Nanobody design against a lactose/cellobiose-specific PTS IIA component

The target is the lactose/cellobiose-specific IIA component of a sugar-importing phosphotransferase system (PTS) from Bacillota. Its sequence, possibly one domain of the protein, is: MEGMEEISFKIIAAVGEAKSLIMSAIGLANEKRFAEAKEQLAEAKEKFVVAHNAHFEMIQKEASGEQVELGLLLVHAEDQLMTTSLLHDMAGKMVEMYEKMYELHDEKGA

The site is a mostly helical surface with a short loop, mixing hydrophobic side chains with histidines and acidic residues. The binder is a 121-residue nanobody that starts as: QVQLQESGGGLVQPGGSLRLSCAASGGTFNTYYSSWVRQAPGEGREWVSSITRDFDLTFYADSVKGRFTIARDNVKNTLYLLMDSLKSDDTAVYYCAKDDPSNPYRPFAHWGQGTQVTVSS

Predicted structure:
Amino acid sequence: MEGMEEISFKIIAAVGEAKSLIMSAIGLANEKRFAEAKEQLAEAKEKFVVAHNAHFEMIQKEASGEQVELGLLLVHAEDQLMTTSLLHDMAGKMVEMYEKMYELHDEKGA
Amino acid sequence: QVQLQESGGGLVQPGGSLRLSCAASGGTFNTYYSSWVRQAPGEGREWVSSITRDFDLTFYADSVKGRFTIARDNVKNTLYLLMDSLKSDDTAVYYCAKDDPSNPYRPFAHWGQGTQVTVSS
């Protein structure tokens, strides 16, 4: 049984890796490297699985009626998990937008 | 107000199957966590399964892994639990539960009234 600080740290670490991959994907899409961008987004999804697995130790305690104390570190970890999930969704949209933008630009320049 | 109503419980023989449904009104299952929790007579509550908003990831307690399947239908705003290979140890009241988007740090903000599942020969 892990303490809440340890659970929070695991979440933050996994989410930090996901965030780095997501930002890299946006940069790759800006360079027309769309397949690589999509691969980075898929790899980032794997980091969310790790983060959610760590978070489920808290979920199980809450289900049994054990009220988990919300310290600042846990709140931060949960905020990072949720906001990075949104960032992943938006990055997917950004990759699609770059694809369309370059498709239209190439047609117009021809 | 969010209201959750479970249905689909009943009496079934060991090895049988049931599908539980949970309809939501006043709120949506397209939220951070949607869950099934059960309580056997004289025992504490036990988490069974959850599905997440992001990537529709599904998680199961070891006691039900491989036998139960959680699913969410965002169009019908309904959460499901398909239970296969039922055992007498699965006898319990099954509750549907979800978070509230205004306070996602608490995964069990809203609860249904429960549906009874009884596995007996």

Numbering is sequential along each chain, not by an antibody scheme. All structures are computed, and each binding outcome is a prediction from them, not a measurement. Every candidate is built on and compared with the baseline, the best design so far, and its swaps carry forward only if it becomes the new baseline.

L57V, in CDR2, weakens the modelled interaction. Both side chains rest on target V49, and binder R53 gains a hydrogen bond to target S85, so the contacts do not explain the loss.

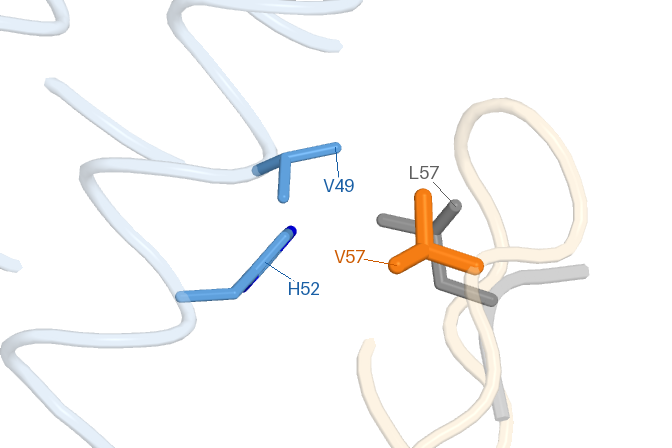
L57V beside target V49 and H52, with the old side chain gray, the new one orange and target residues blue. The close-ups each come from a single predicted structure, whose polar contacts are dashed; some don't hold up in repeat predictions, and the text doesn't count them.

D54Y+L57V+P104A+P107N is predicted to destabilize the complex. In the baseline, D54 hydrogen-bonds to target H52, while in CDR3, P104 meets target M82 and P107 meets target I59 and E62. The candidate cannot be placed reliably, so its contacts are unknown, though L57V is already unfavorable alone.

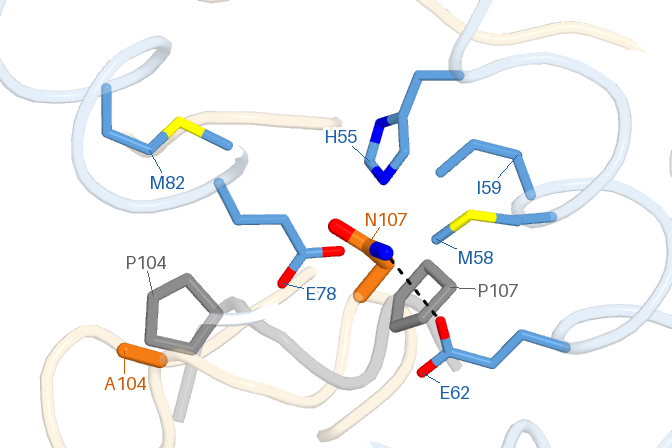
P107N and P104A with target M58, I59, E62 and M82.

With L57H+R106L, the modelled interaction gets much weaker. Binder R106 forms a salt bridge with target E62 and a hydrogen bond to the backbone of target V68. A leucine side chain can do neither, a plausible cost, but the new pose is uncertain and L57H may contribute.

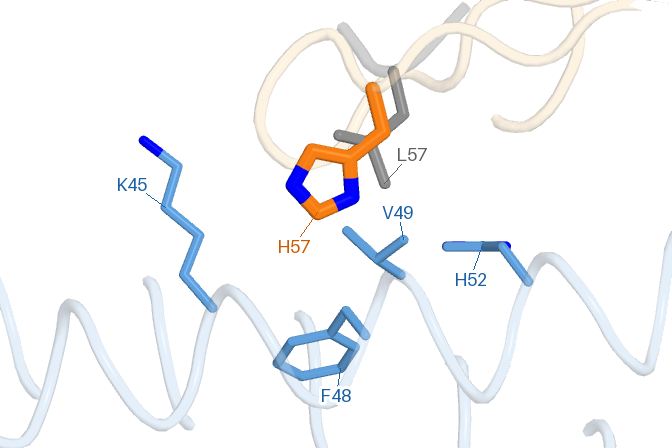
L57H near target K45, F48, V49 and H52.

D54S leaves predicted stability about the same. Serine gives up the hydrogen bond to target H52 and only grazes target S85, suggesting that this CDR2 aspartate adds little overall.

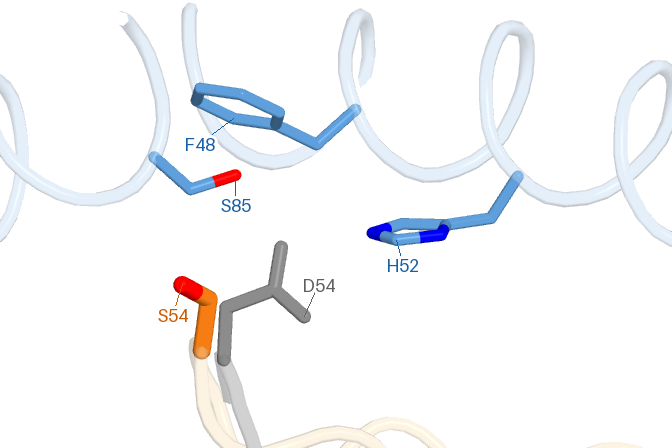
D54S with target F48, H52 and S85.

S50G+L57D makes the modelled interaction weaker. These CDR2 swaps remove the side chain touching target F56 and put a charge where leucine meets target V49. Either could spoil hydrophobic packing, but no dependable pose confirms it.

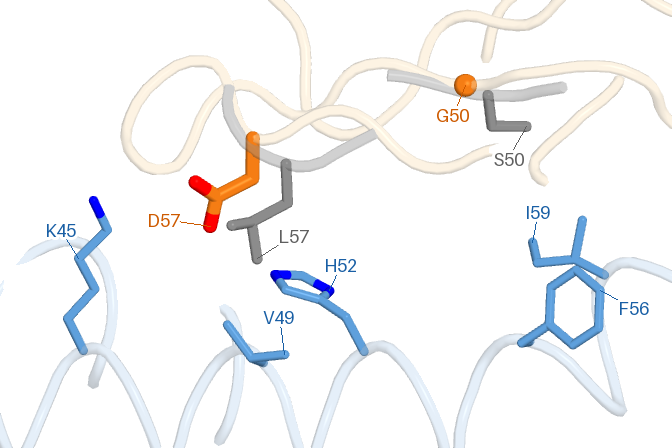
L57D and S50G near target V49, H52 and F56.

Y33R+F55M is predicted to stabilize the complex and becomes the baseline. In CDR1, arginine trades tyrosine's packing and hydrogen bond with target H55 for glancing contacts, including one with target E78. In CDR2, methionine keeps the ring's contacts with target K45, F48 and H88, adds S85, and hydrogen-bonds through its backbone to target D89. Its flexible chain may suit this patch, though neither swap is tested alone.

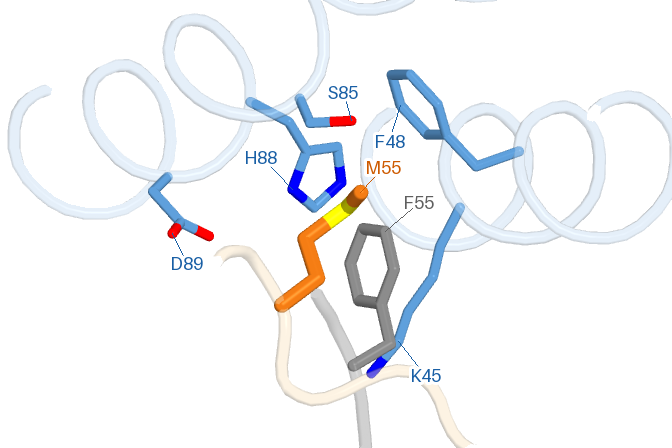
F55M among target K45, F48, S85, H88 and D89.

The modelled interaction weakens with D54N+M55Q. Asparagine removes a negative charge near target D89 and hydrogen-bonds to the backbone of target S85, but glutamine holds none of methionine's contacts. That lost packing probably outweighs any relief from repulsion.

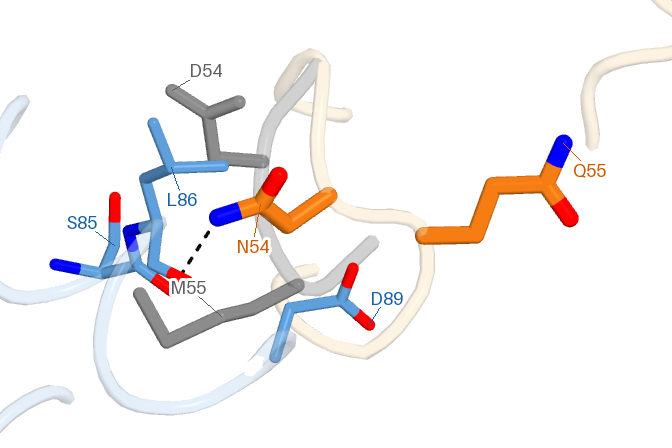
M55Q and D54N by target S85, L86 and D89, with the old binder overlaid on the new pose.

M55N+F108L lowers predicted stability. In CDR3, leucine preserves the contacts with target I59, E62 and A63, whereas asparagine loses hold of the patch around target F48. A polar amide at binder position 55 again looks the likelier cause.

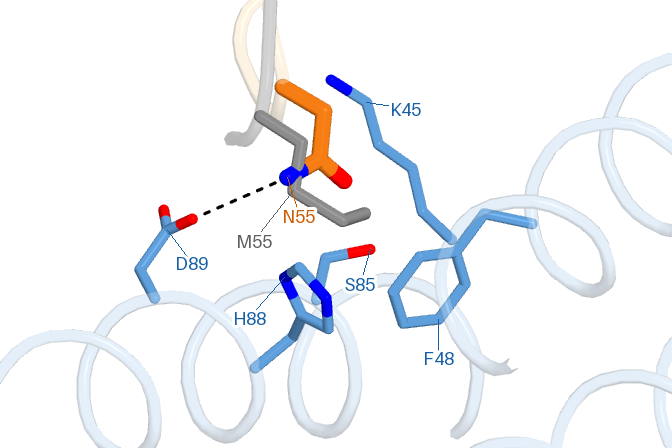
M55N with target K45, F48, S85, H88 and D89.

R33Y+M55F+P101E+S102A makes little difference to the modelled interaction. The restored aromatic residues recover their starting contacts, and CDR3 positions 101 and 102 have no stable hold on the target before or after. The contacts do not reveal why undoing Y33R+F55M costs nothing evident here.

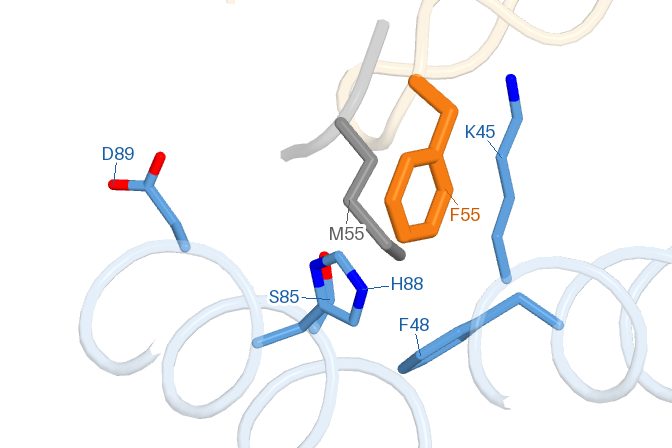
M55F among target K45, F48, S85, H88 and D89.

R106N is predicted to destabilize the complex greatly. Asparagine loses the salt bridge to target E62, the hydrogen bond to the target V68 backbone, and packing against target Q67 and L70. This lone swap shows that the arginine matters, probably because it combines positive charge with the reach to engage the target's loop.

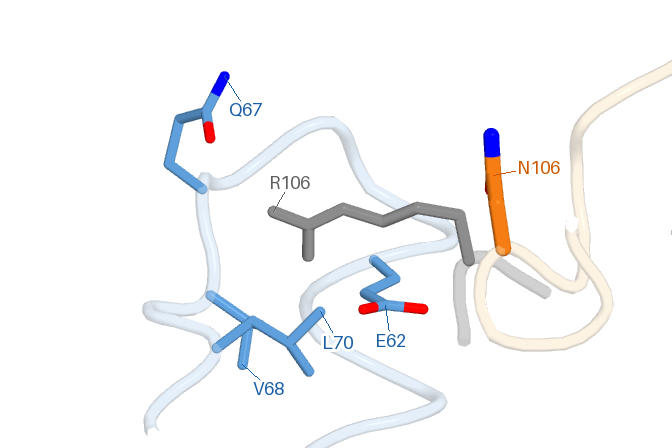
R106N beside target E62, Q67, V68 and L70.

Y32L+D54I+F59L+R106N leaves the modelled interaction far weaker. No reliable pose emerges. The swaps remove rings that meet target M82, V49 and H52, but losing binder R106 could account for the result by itself.

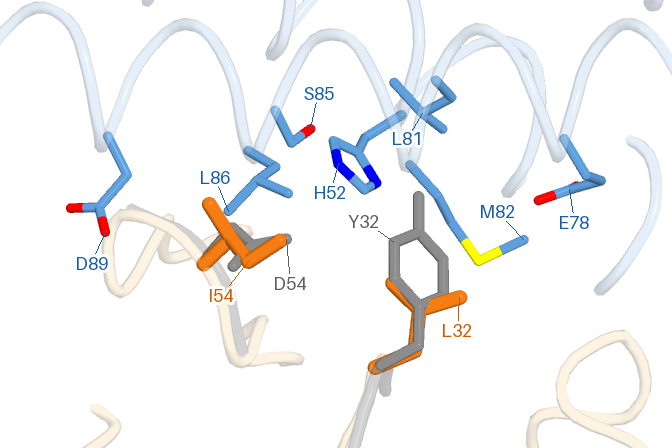
D54I and Y32L near target H52, M82, S85 and D89.

Predicted stability falls sharply with F59Y+R106L. Tyrosine retains the ring that lies against target V49 and H52 in the baseline, while leucine cannot pair with target E62. The missing arginine is the main suspect, although the candidate's placement is uncertain.

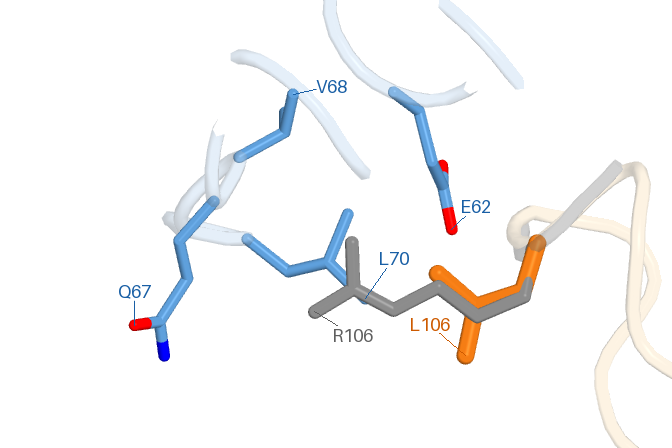
R106L beside target E62, Q67, V68 and L70.

R33Y+M55F+R106K+P107L weakens the modelled interaction. The restored rings pack against the target, and L107 keeps proline's contacts while adding a backbone hydrogen bond to target E62. Lysine, however, only brushes that glutamate, suggesting that positive charge alone cannot replace arginine's branched hydrogen-bonding tip.

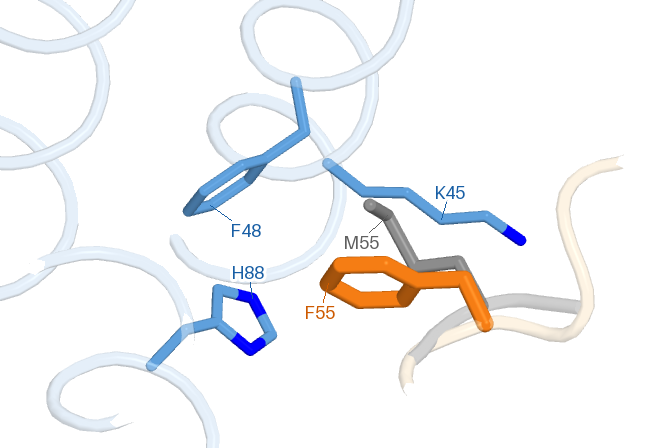
M55F by target K45, F48 and H88, with the old binder overlaid on the new pose.

R33T+M55H is expected to destabilize the complex. Threonine finds target F56, but histidine makes no lasting target contact. Like glutamine and asparagine, it may be too polar for the patch that methionine and phenylalanine both occupy.

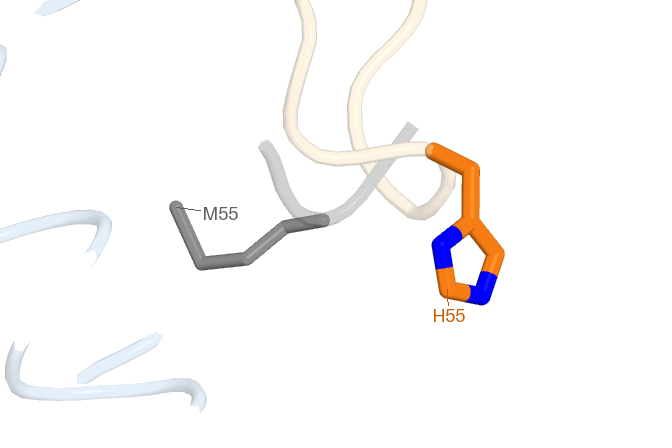
M55H, with the old binder overlaid on the new pose and no target residue close enough to draw.

With D54Y+P107F, the modelled interaction gets stronger, giving a new baseline. Tyrosine lies against target S85, L86 and D89, replacing a like-charge pairing with packing, although binder M55 loses its bond to that aspartate. Phenylalanine keeps target I59 and E62 and reaches M58. Charge relief and added hydrophobic burial may both help. D54Y also appears in an earlier, unfavorable candidate containing P107N, so it is no guarantee of a gain.

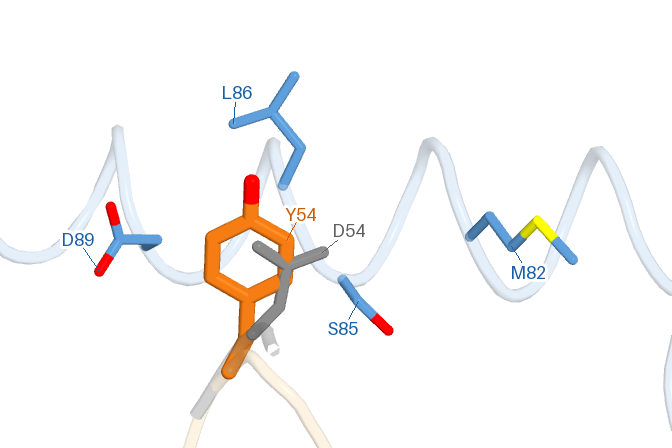
D54Y with target M82, S85, L86 and D89.

T31S+S34D+S50I+R53K is predicted to stabilize the complex, and all four swaps enter the baseline. Only I50 touches the target steadily, against its F56 and I59, so hydrophobic packing is a plausible but unisolated cause. Elsewhere, binder R45 gains a backbone hydrogen bond to target Q60, as do binder F107 and F108 to target E62, while some packing on target Q60, A63 and M82 is lost.

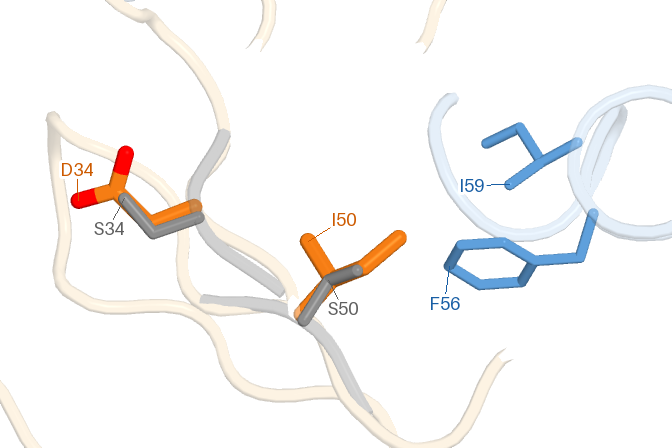
S50I and S34D with target F56 and I59.

T58K leaves the modelled interaction essentially unchanged. Neither residue at this CDR2 position keeps contact with the target, which fits the neutral result.

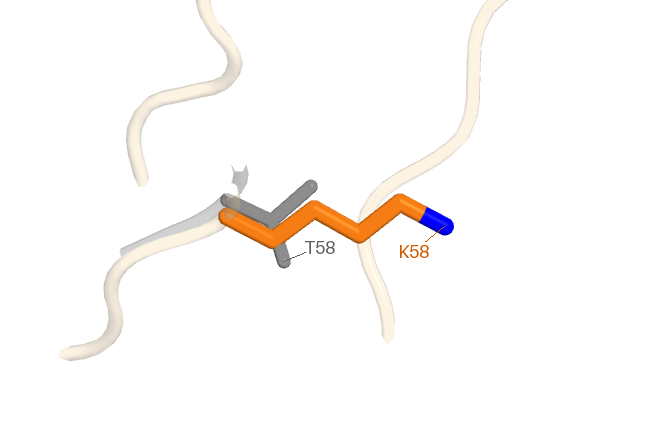
T58K, with no target residue close enough to draw.

P104S strengthens the modelled interaction and is kept. Serine gives up proline's contact with target V75 and makes no steady one of its own. However, binder P101 now meets target M82, and R106 regains target L70 and its bond to the target V68 backbone. Binder Y105 leaves target L70, and F108 loses its bond to target E62. Removing a rigid proline may let CDR3 settle more favorably.

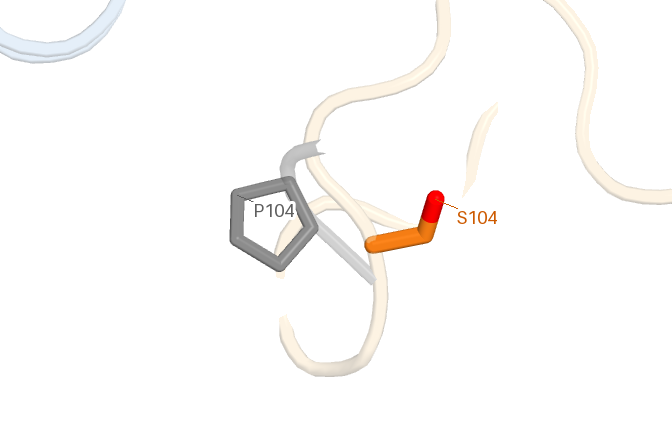
P104S, with the old binder overlaid on the new pose and no target residue close enough to draw.

The best design overall carries T31S+Y33R+S34D+S50I+R53K+D54Y+F55M+P104S+P107F. Its interface is confidently predicted, and its modelled interaction is far stronger than at the start. Its sequence is: QVQLQESGGGLVQPGGSLRLSCAASGGTFNSYRDSWVRQAPGEGREWVSIITKYMDLTFYADSVKGRFTIARDNVKNTLYLLMDSLKSDDTAVYYCAKDDPSNSYRFFAHWGQGTQVTVSS

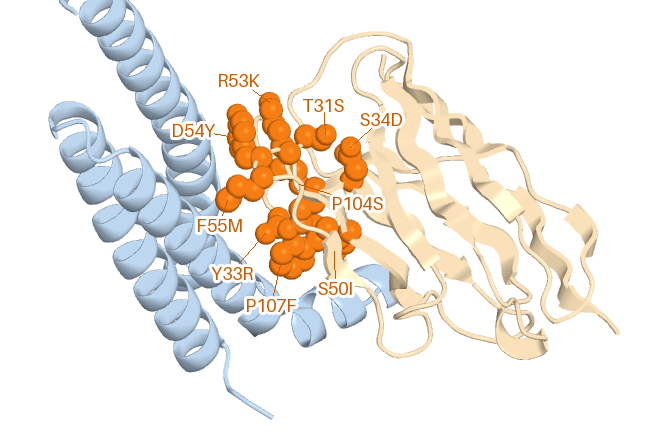
The final complex, with the target pale blue, the binder pale orange and side chains that differ from the start as orange spheres.

The predictions most clearly favor arginine at binder position 106, linking target E62 to the loop at V68 and L70. Beside it, they favor hydrophobic cover for target F56, M58, I59 and A63, supplied by binder I50, F107, F108 and framework W47. Position 55 suits methionine or phenylalanine against target K45, F48 and H88, and leucine is preferred to valine at 57. Tyrosine at 54, facing target L86 and D89, is favored together with F107, and serine is preferred to proline at 104. In the final model, binder R33 also forms a salt bridge with target E78, though tyrosine appears workable there in an earlier baseline. The changes to avoid are replacing R106, probably even with lysine, and putting polar side chains at 55 or, less certainly, 57.